Interviewer: The target is a TtsA-like glycoside hydrolase family 108 domain-containing protein from Paramecium: MDPFDIILKYILEHEGGKVNDKNDLGGKTNQGITQNTYNDQIKEIRNMKIKPQYNPIEKDVYDLTDKEVKDFYYYQFTRCKANLIKDRNTSYVYFDSCINLGPSYAIPILQKACNLKADGYFGDNTLAAVNSLNQRDLQVKMLQYREEHYKKHPKYQFFKTGWNNRLNKIRQQTEKGIN

The starting minibinder is: MSKKFKEIWDDLSEEAKKILEKIKKVFGMDDKNFEEYVEEIYEYLEKKDKNGDKDVSLDEFLKEFEPFYPEDSIFGSLIYKLLKDFLDLFKRRR

All structures and binding outcomes here are computed, not measured.

The first change is F68Y, where the binder's loop residue Phe68 rests against the target's His149, Tyr150, Lys152 and His153. Real talk, is it bad news for predicted binding?

Designer: No, it's neutral news, and the starting design remains the reference. Tyr68 leaves that patch and only grazes the target's Tyr105, which suggests the old contacts contribute little.

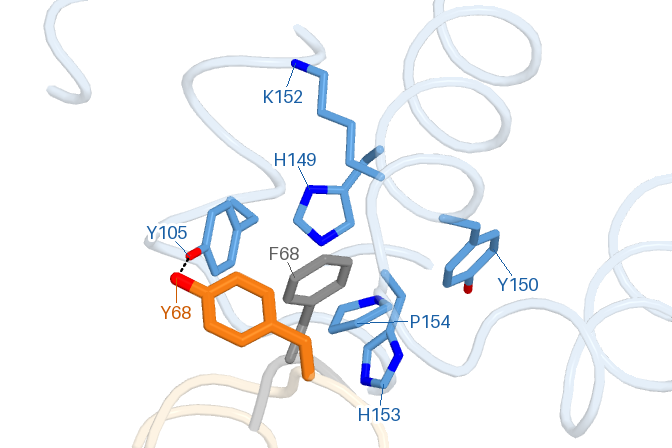
F68Y with the target's Tyr105, His149, Tyr150, Lys152 and His153, showing the old side chain in gray, the new in orange and target residues in blue. The close-ups each come from a single predicted structure, whose polar contacts are dashed; some don't hold up in repeat predictions, and the text doesn't count them.

Interviewer: Next come G28K, Y37V and L89F. The binder's loop residue Gly28 skims the target's Thr161 and Gly162, while its helical Tyr37 meets target Phe158 and Phe159, and its Leu89 meets target Leu25. Is predicted binding enhanced?

Designer: No, it's diminished. Lys28 hydrogen-bonds to the backbone of target His14 and Phe89 keeps Leu25, but Val37 no longer reaches Phe159, and the binder's Asp30 and Asn33 lose their hydrogen bonds to Thr161. Poorer coverage of the target's aromatic pair may matter, though no change is isolated.

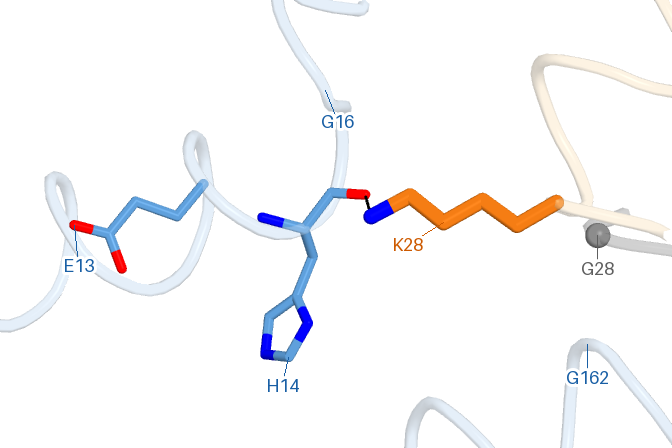
G28K with the target's Glu13, His14, Gly16 and Gly162.

Interviewer: Take F27R, F68E and I74F. Besides Phe68, these replace the binder's Phe27, against target Phe159, and Ile74, against target Phe72, Gln76 and Ile99. Do they disrupt the modelled association?

Designer: Yes, severely, and the binder can't be placed reliably. Putting charges where aromatic rings meet the target could be costly, as could extra bulk at position 74, but there are no dependable contacts to check.

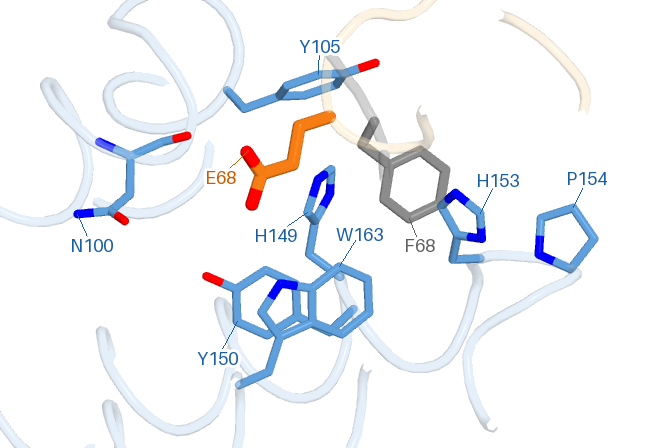
F68E, overlaid on the reference's pose, with target residues including His149, Tyr150, His153 and Trp163.

Interviewer: K25G removes a side chain in the binder's second helix that just brushes target Gly17. Is predicted binding preserved?

Designer: Yes, essentially, so the reference stands. Gly25 makes no lasting contact, and the lysine seems dispensable.

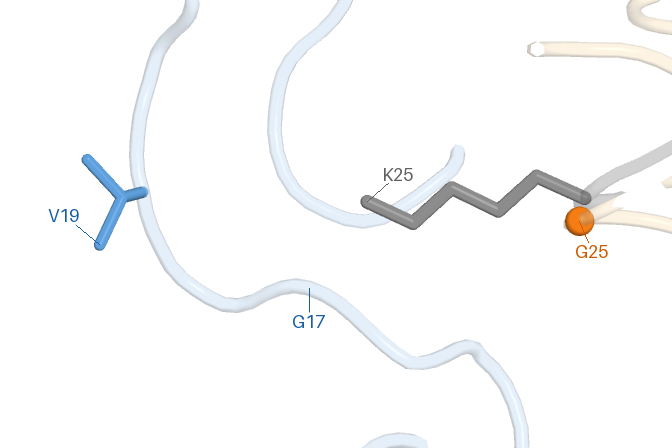
K25G with the target's Gly17 and Val19.

Interviewer: E36K reverses a charge in the binder's third helix, where Glu36 leans on target Phe158. Is that bad news?

Designer: No, the prediction is neutral, and the change isn't kept. Lys36 still meets Phe158, although a few contacts elsewhere disappear. That contact probably relies on the side chain's carbon stem more than its charge.

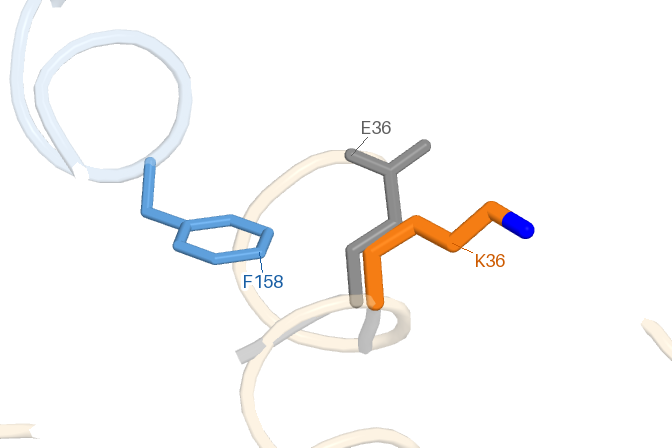
E36K with the target's Phe158.

Interviewer: Now N33F, Y37I and D85Q. The binder's Asn33 touches target Phe158 and hydrogen-bonds to Thr161, its Tyr37 covers the aromatic pair, and its Asp85 skirts the target's Leu25 to Gly27 loop. Is predicted binding enhanced?

Designer: No, it's greatly diminished, with no trustworthy placement. Reshaping two neighbours on the helix face toward Phe158 may spoil the fit, but the three effects can't be separated.

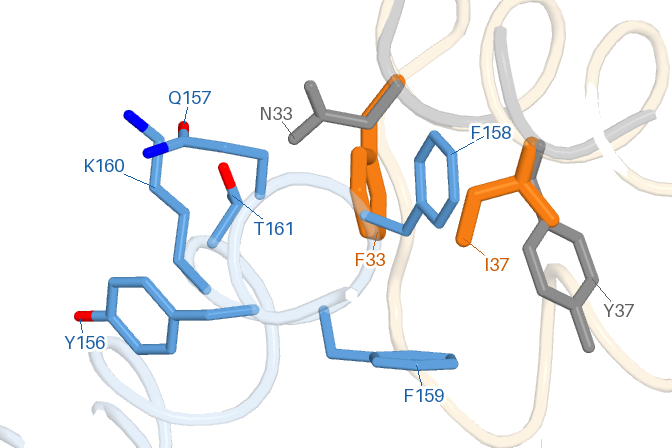
N33F and Y37I, overlaid on the reference's pose, with the target's Tyr156 through Thr161.

Interviewer: F27V alone removes the ring in the binder's second helix that touches target Phe159. Does it disrupt association?

Designer: No, predicted association is about the same, and the reference stays. Val27 lightly contacts target Gly162 and Trp163, and the binder's Lys22 loses its salt bridge to target Asp24. A smaller nonpolar side chain appears adequate in this setting.

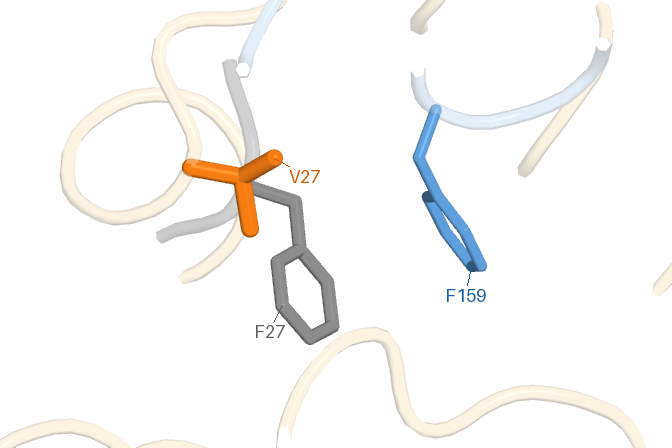
F27V with the target's Phe159.

Interviewer: Consider E64V, D72N and F75Y. The binder's Glu64 grazes target Lys155, its loop residue Asp72 hydrogen-bonds to target Ser104, and its Phe75 nestles among target Glu15, Gly32, Ile99 and Asn100. Is predicted binding preserved?

Designer: No, it's sharply reduced, and the bound arrangement is uncertain. Asparagine may accept those hydrogen bonds less well, or tyrosine's hydroxyl may crowd a snug site, but both are guesses.

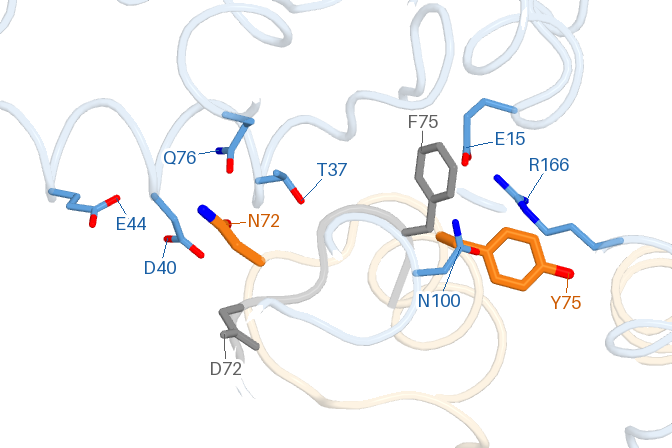
F75Y and D72N with target residues including Glu15, Gln76, Asn100 and Arg166.

Interviewer: Then Y37Q, I74V and L82Q. These alter the binder's Tyr37 at the aromatic pair, Ile74 beside target Phe72, and Leu82, which just reaches target Gly26. Frankly, is this bad news?

Designer: Yes, predicted binding suffers badly, and no convincing complex emerges. Each change removes nonpolar surface, a plausible cause that can't be pinned on one position.

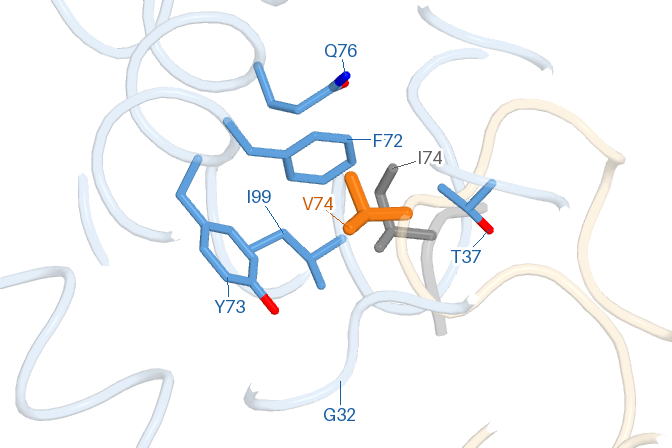
I74V with target residues including Phe72, Tyr73, Gln76 and Ile99.

Interviewer: K81N sits in the binder's fifth helix, where Lys81 lies against target Gly26. Is predicted binding enhanced?

Designer: Yes, it's enhanced, and this variant becomes the reference. Asn81 hydrogen-bonds to the target's Gly26 backbone and Asn36. The binder's Ser77 gains a hydrogen bond to target Thr34, and its Phe75 reaches target Ile11 and Tyr73. The short amide, which can both donate and accept hydrogen bonds, likely suits this polar edge better than a long lysine.

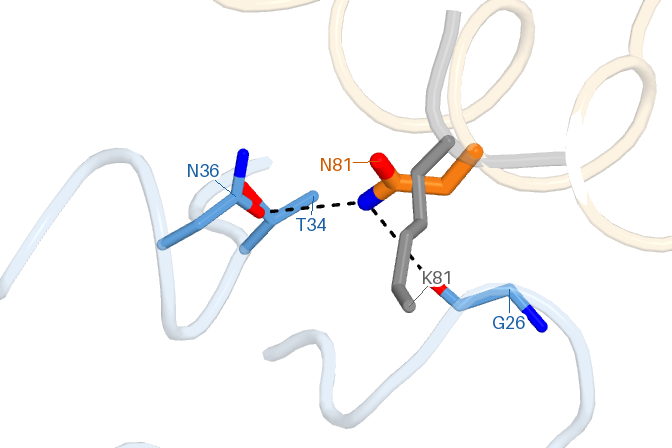
K81N with the target's Gly26, Thr34 and Asn36.

Interviewer: On that reference come V26R, G28Q and F68Y. The binder's Val26 brushes target His14, its Gly28 skims target Thr161 and Gly162, and its Phe68 meets target His149, Lys152 and His153. Do they disrupt association?

Designer: No, predicted association is strongly promoted, and all three join K81N in the reference. Arg26 forms a salt bridge with target Glu15, and Gln28 hydrogen-bonds to target Asn165. Tyr68 settles against target Asn100, Tyr150 and Trp163, hydrogen-bonding to the tryptophan, while the binder's Phe27 gains a backbone hydrogen bond with target Gly162.

These matched polar partners probably help. F68Y alone is neutral in the starting design, so its new seat may depend on the other changes.

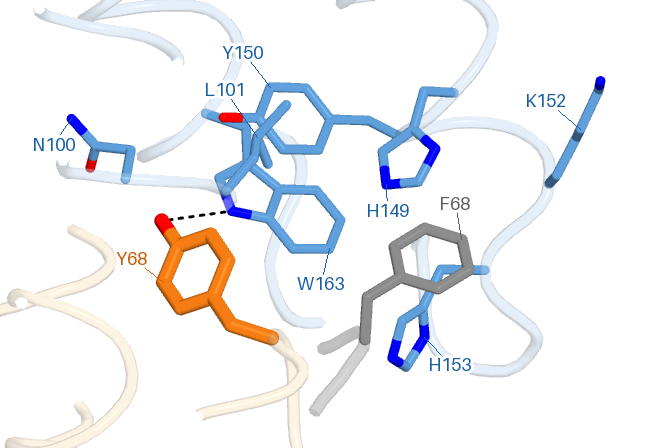
F68Y with target residues including Asn100, Tyr150, His153 and Trp163.

Interviewer: L82V shortens the binder's Leu82, which now rests on target Gly26 from the fifth helix. Is predicted binding preserved?

Designer: No, it's greatly reduced. Val82 has no stable contact, and the binder's Tyr68 loses its hydrogen bond to target Trp163. Valine's shorter reach and poorer fit in helices may shift the wider interface.

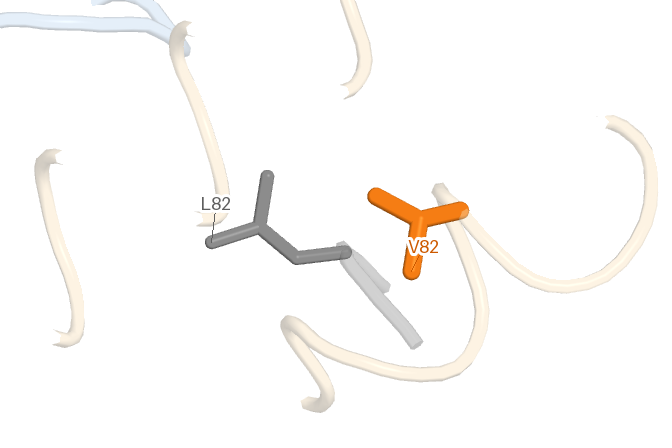
L82V, with the reference overlaid on the variant's pose and no target residue near enough to draw.

Interviewer: Next are D72S, I74L and L82F. The binder's Asp72 lies along target Gly102, Pro103 and Ser104, its Ile74 meets target Phe72, Gln76 and Ile99, and its Leu82 meets target Gly26. Bad news?

Designer: Yes, predicted binding suffers heavily. Ser72 loses the hydrogen bonds to Ser104. Leu74 trades Gln76 for target Tyr73 and loses a backbone hydrogen bond with Ile99, while Phe82 still touches Gly26. The missing bonds are likely contributors, though the changes are confounded.

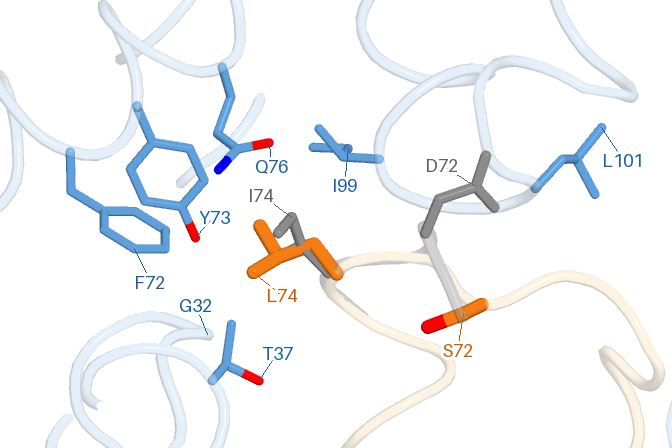
I74L and D72S with target residues including Phe72, Tyr73, Gln76 and Ile99.

Interviewer: M29L changes a binder loop residue spanning target Phe158 and Phe159. Is predicted binding enhanced?

Designer: No, it's much diminished. Leu29 retains only Phe159, and the binder's Phe27 and Asn33 lose hydrogen bonds to the target's backbone. Methionine's flexible, unbranched chain probably fits across both rings in a way leucine can't.

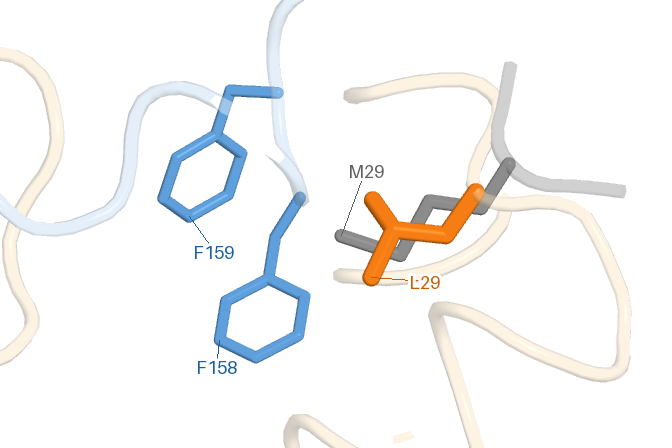
M29L with the target's Phe158 and Phe159.

Interviewer: F75I replaces a ring in the binder's fifth helix that contacts target Ile11, Glu15, Gly32, Ile99 and Asn100. Does it disrupt association?

Designer: Yes, association is predicted to weaken. Ile75 keeps the backbone hydrogen bond with Ile99 but misses Ile11 and Gly32. Being nonpolar seems insufficient without the ring's reach.

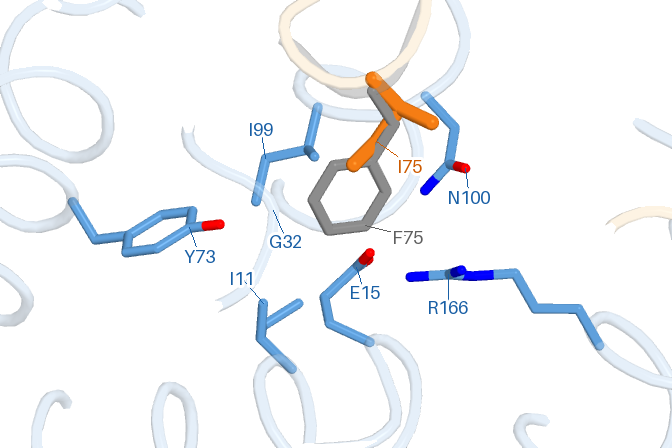
F75I with target residues including Ile11, Glu15, Gly32, Ile99 and Asn100.

Interviewer: Y69F removes a hydroxyl from a binder loop residue that only grazes target Leu101 and Tyr105. Is predicted binding preserved?

Designer: No, it's reduced. Phe69 still brushes Tyr105, while the binder's Ser77 loses hydrogen bonds to target Thr34 and Asn36. The local contacts don't explain this result.

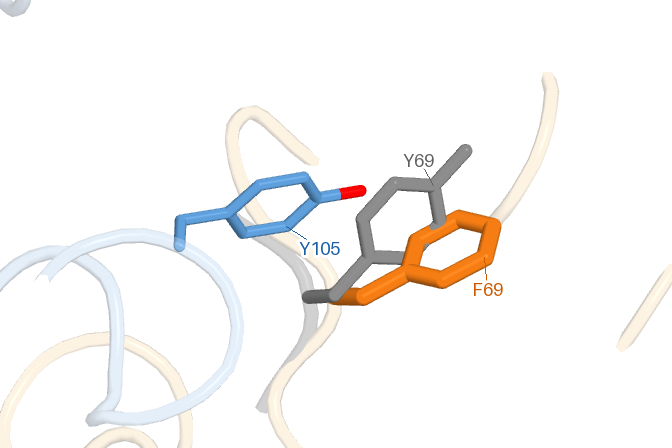
Y69F with the target's Tyr105.

Interviewer: I74A trims the binder's fifth-helix isoleucine, which sits against target Phe72, Gln76 and Ile99. Honestly, is that bad news?

Designer: Yes, predicted binding falls steeply. Ala74 keeps its backbone hydrogen bond with Ile99 and adds one to target Thr37, but loses Phe72 and Gln76. Backbone bonds apparently can't replace a side chain that fills this space.

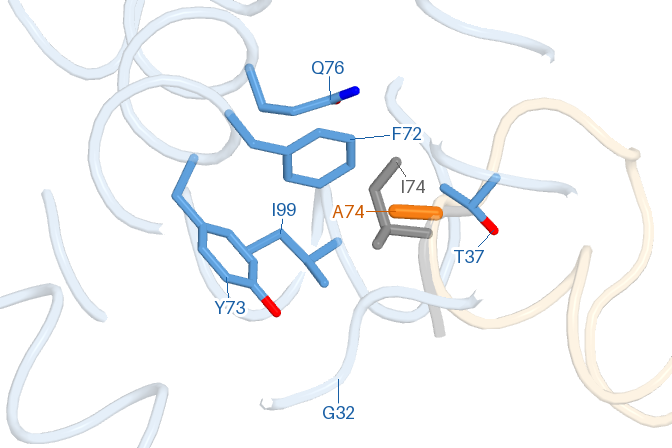
I74A with target residues including Thr37, Phe72, Gln76 and Ile99.

Interviewer: What about N33S, E64P and L82F? The binder's Asn33 hydrogen-bonds to the backbone of target Phe158, its Glu64 forms a salt bridge with target Lys155, and its Leu82 touches target Gly26. Is predicted binding enhanced?

Designer: No, it's far weaker. Ser33 only skims target Gln157 and Phe158, Pro64 loses the salt bridge, and Phe82 has no consistent contact. Proline may also strain the binder's fourth helix, but any of the three could contribute.

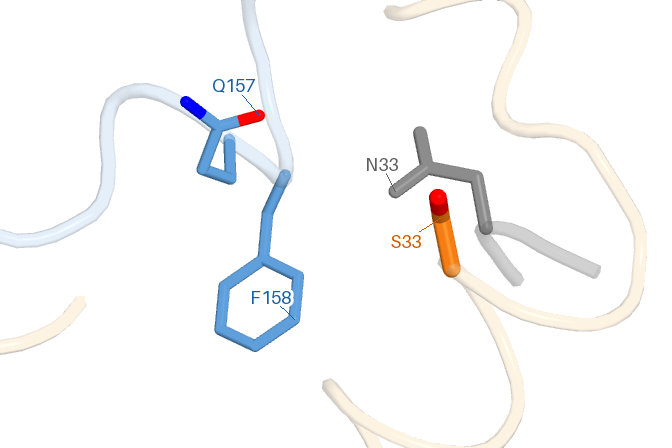
N33S with the target's Gln157 and Phe158.

Interviewer: Which design comes out best overall?

Designer: The one carrying V26R, G28Q, F68Y and K81N. Its interface is confidently modelled, and it is predicted to bind far better than the start: MSKKFKEIWDDLSEEAKKILEKIKKRFQMDDKNFEEYVEEIYEYLEKKDKNGDKDVSLDEFLKEFEPYYPEDSIFGSLIYNLLKDFLDLFKRRR

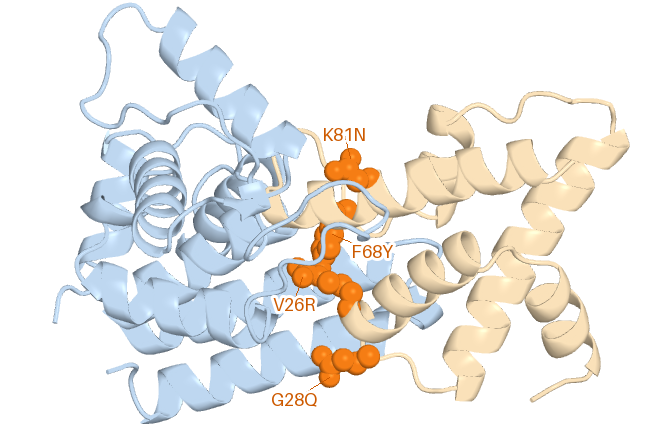
The final complex, with the target pale blue, the binder pale orange and side chains that differ from the start as orange spheres.

Interviewer: So what does this target want from a binder?

Designer: The predictions favor closely fitted nonpolar side chains: isoleucine at binder position 74 and phenylalanine at 75 around target Ile99, methionine at 29 across target Phe158 and Phe159, and leucine at 82 against target Gly26.

Around these, they favor matched polar groups, most clearly the binder's Asn81. Its Arg26, Gln28 and Tyr68 help as a set, pairing with target Glu15, Asn165 and Trp163. Keeping the binder's Asn33, Tyr37, Glu64 and Asp72 looks prudent, though that evidence comes from combined changes.

The predictions disfavor shrinking or reshaping the nonpolar anchors, even conservatively, and removing the hydroxyl of the binder's Tyr69. Binder positions 25, 27 and 36 each tolerate the single change tried, at least in the starting design.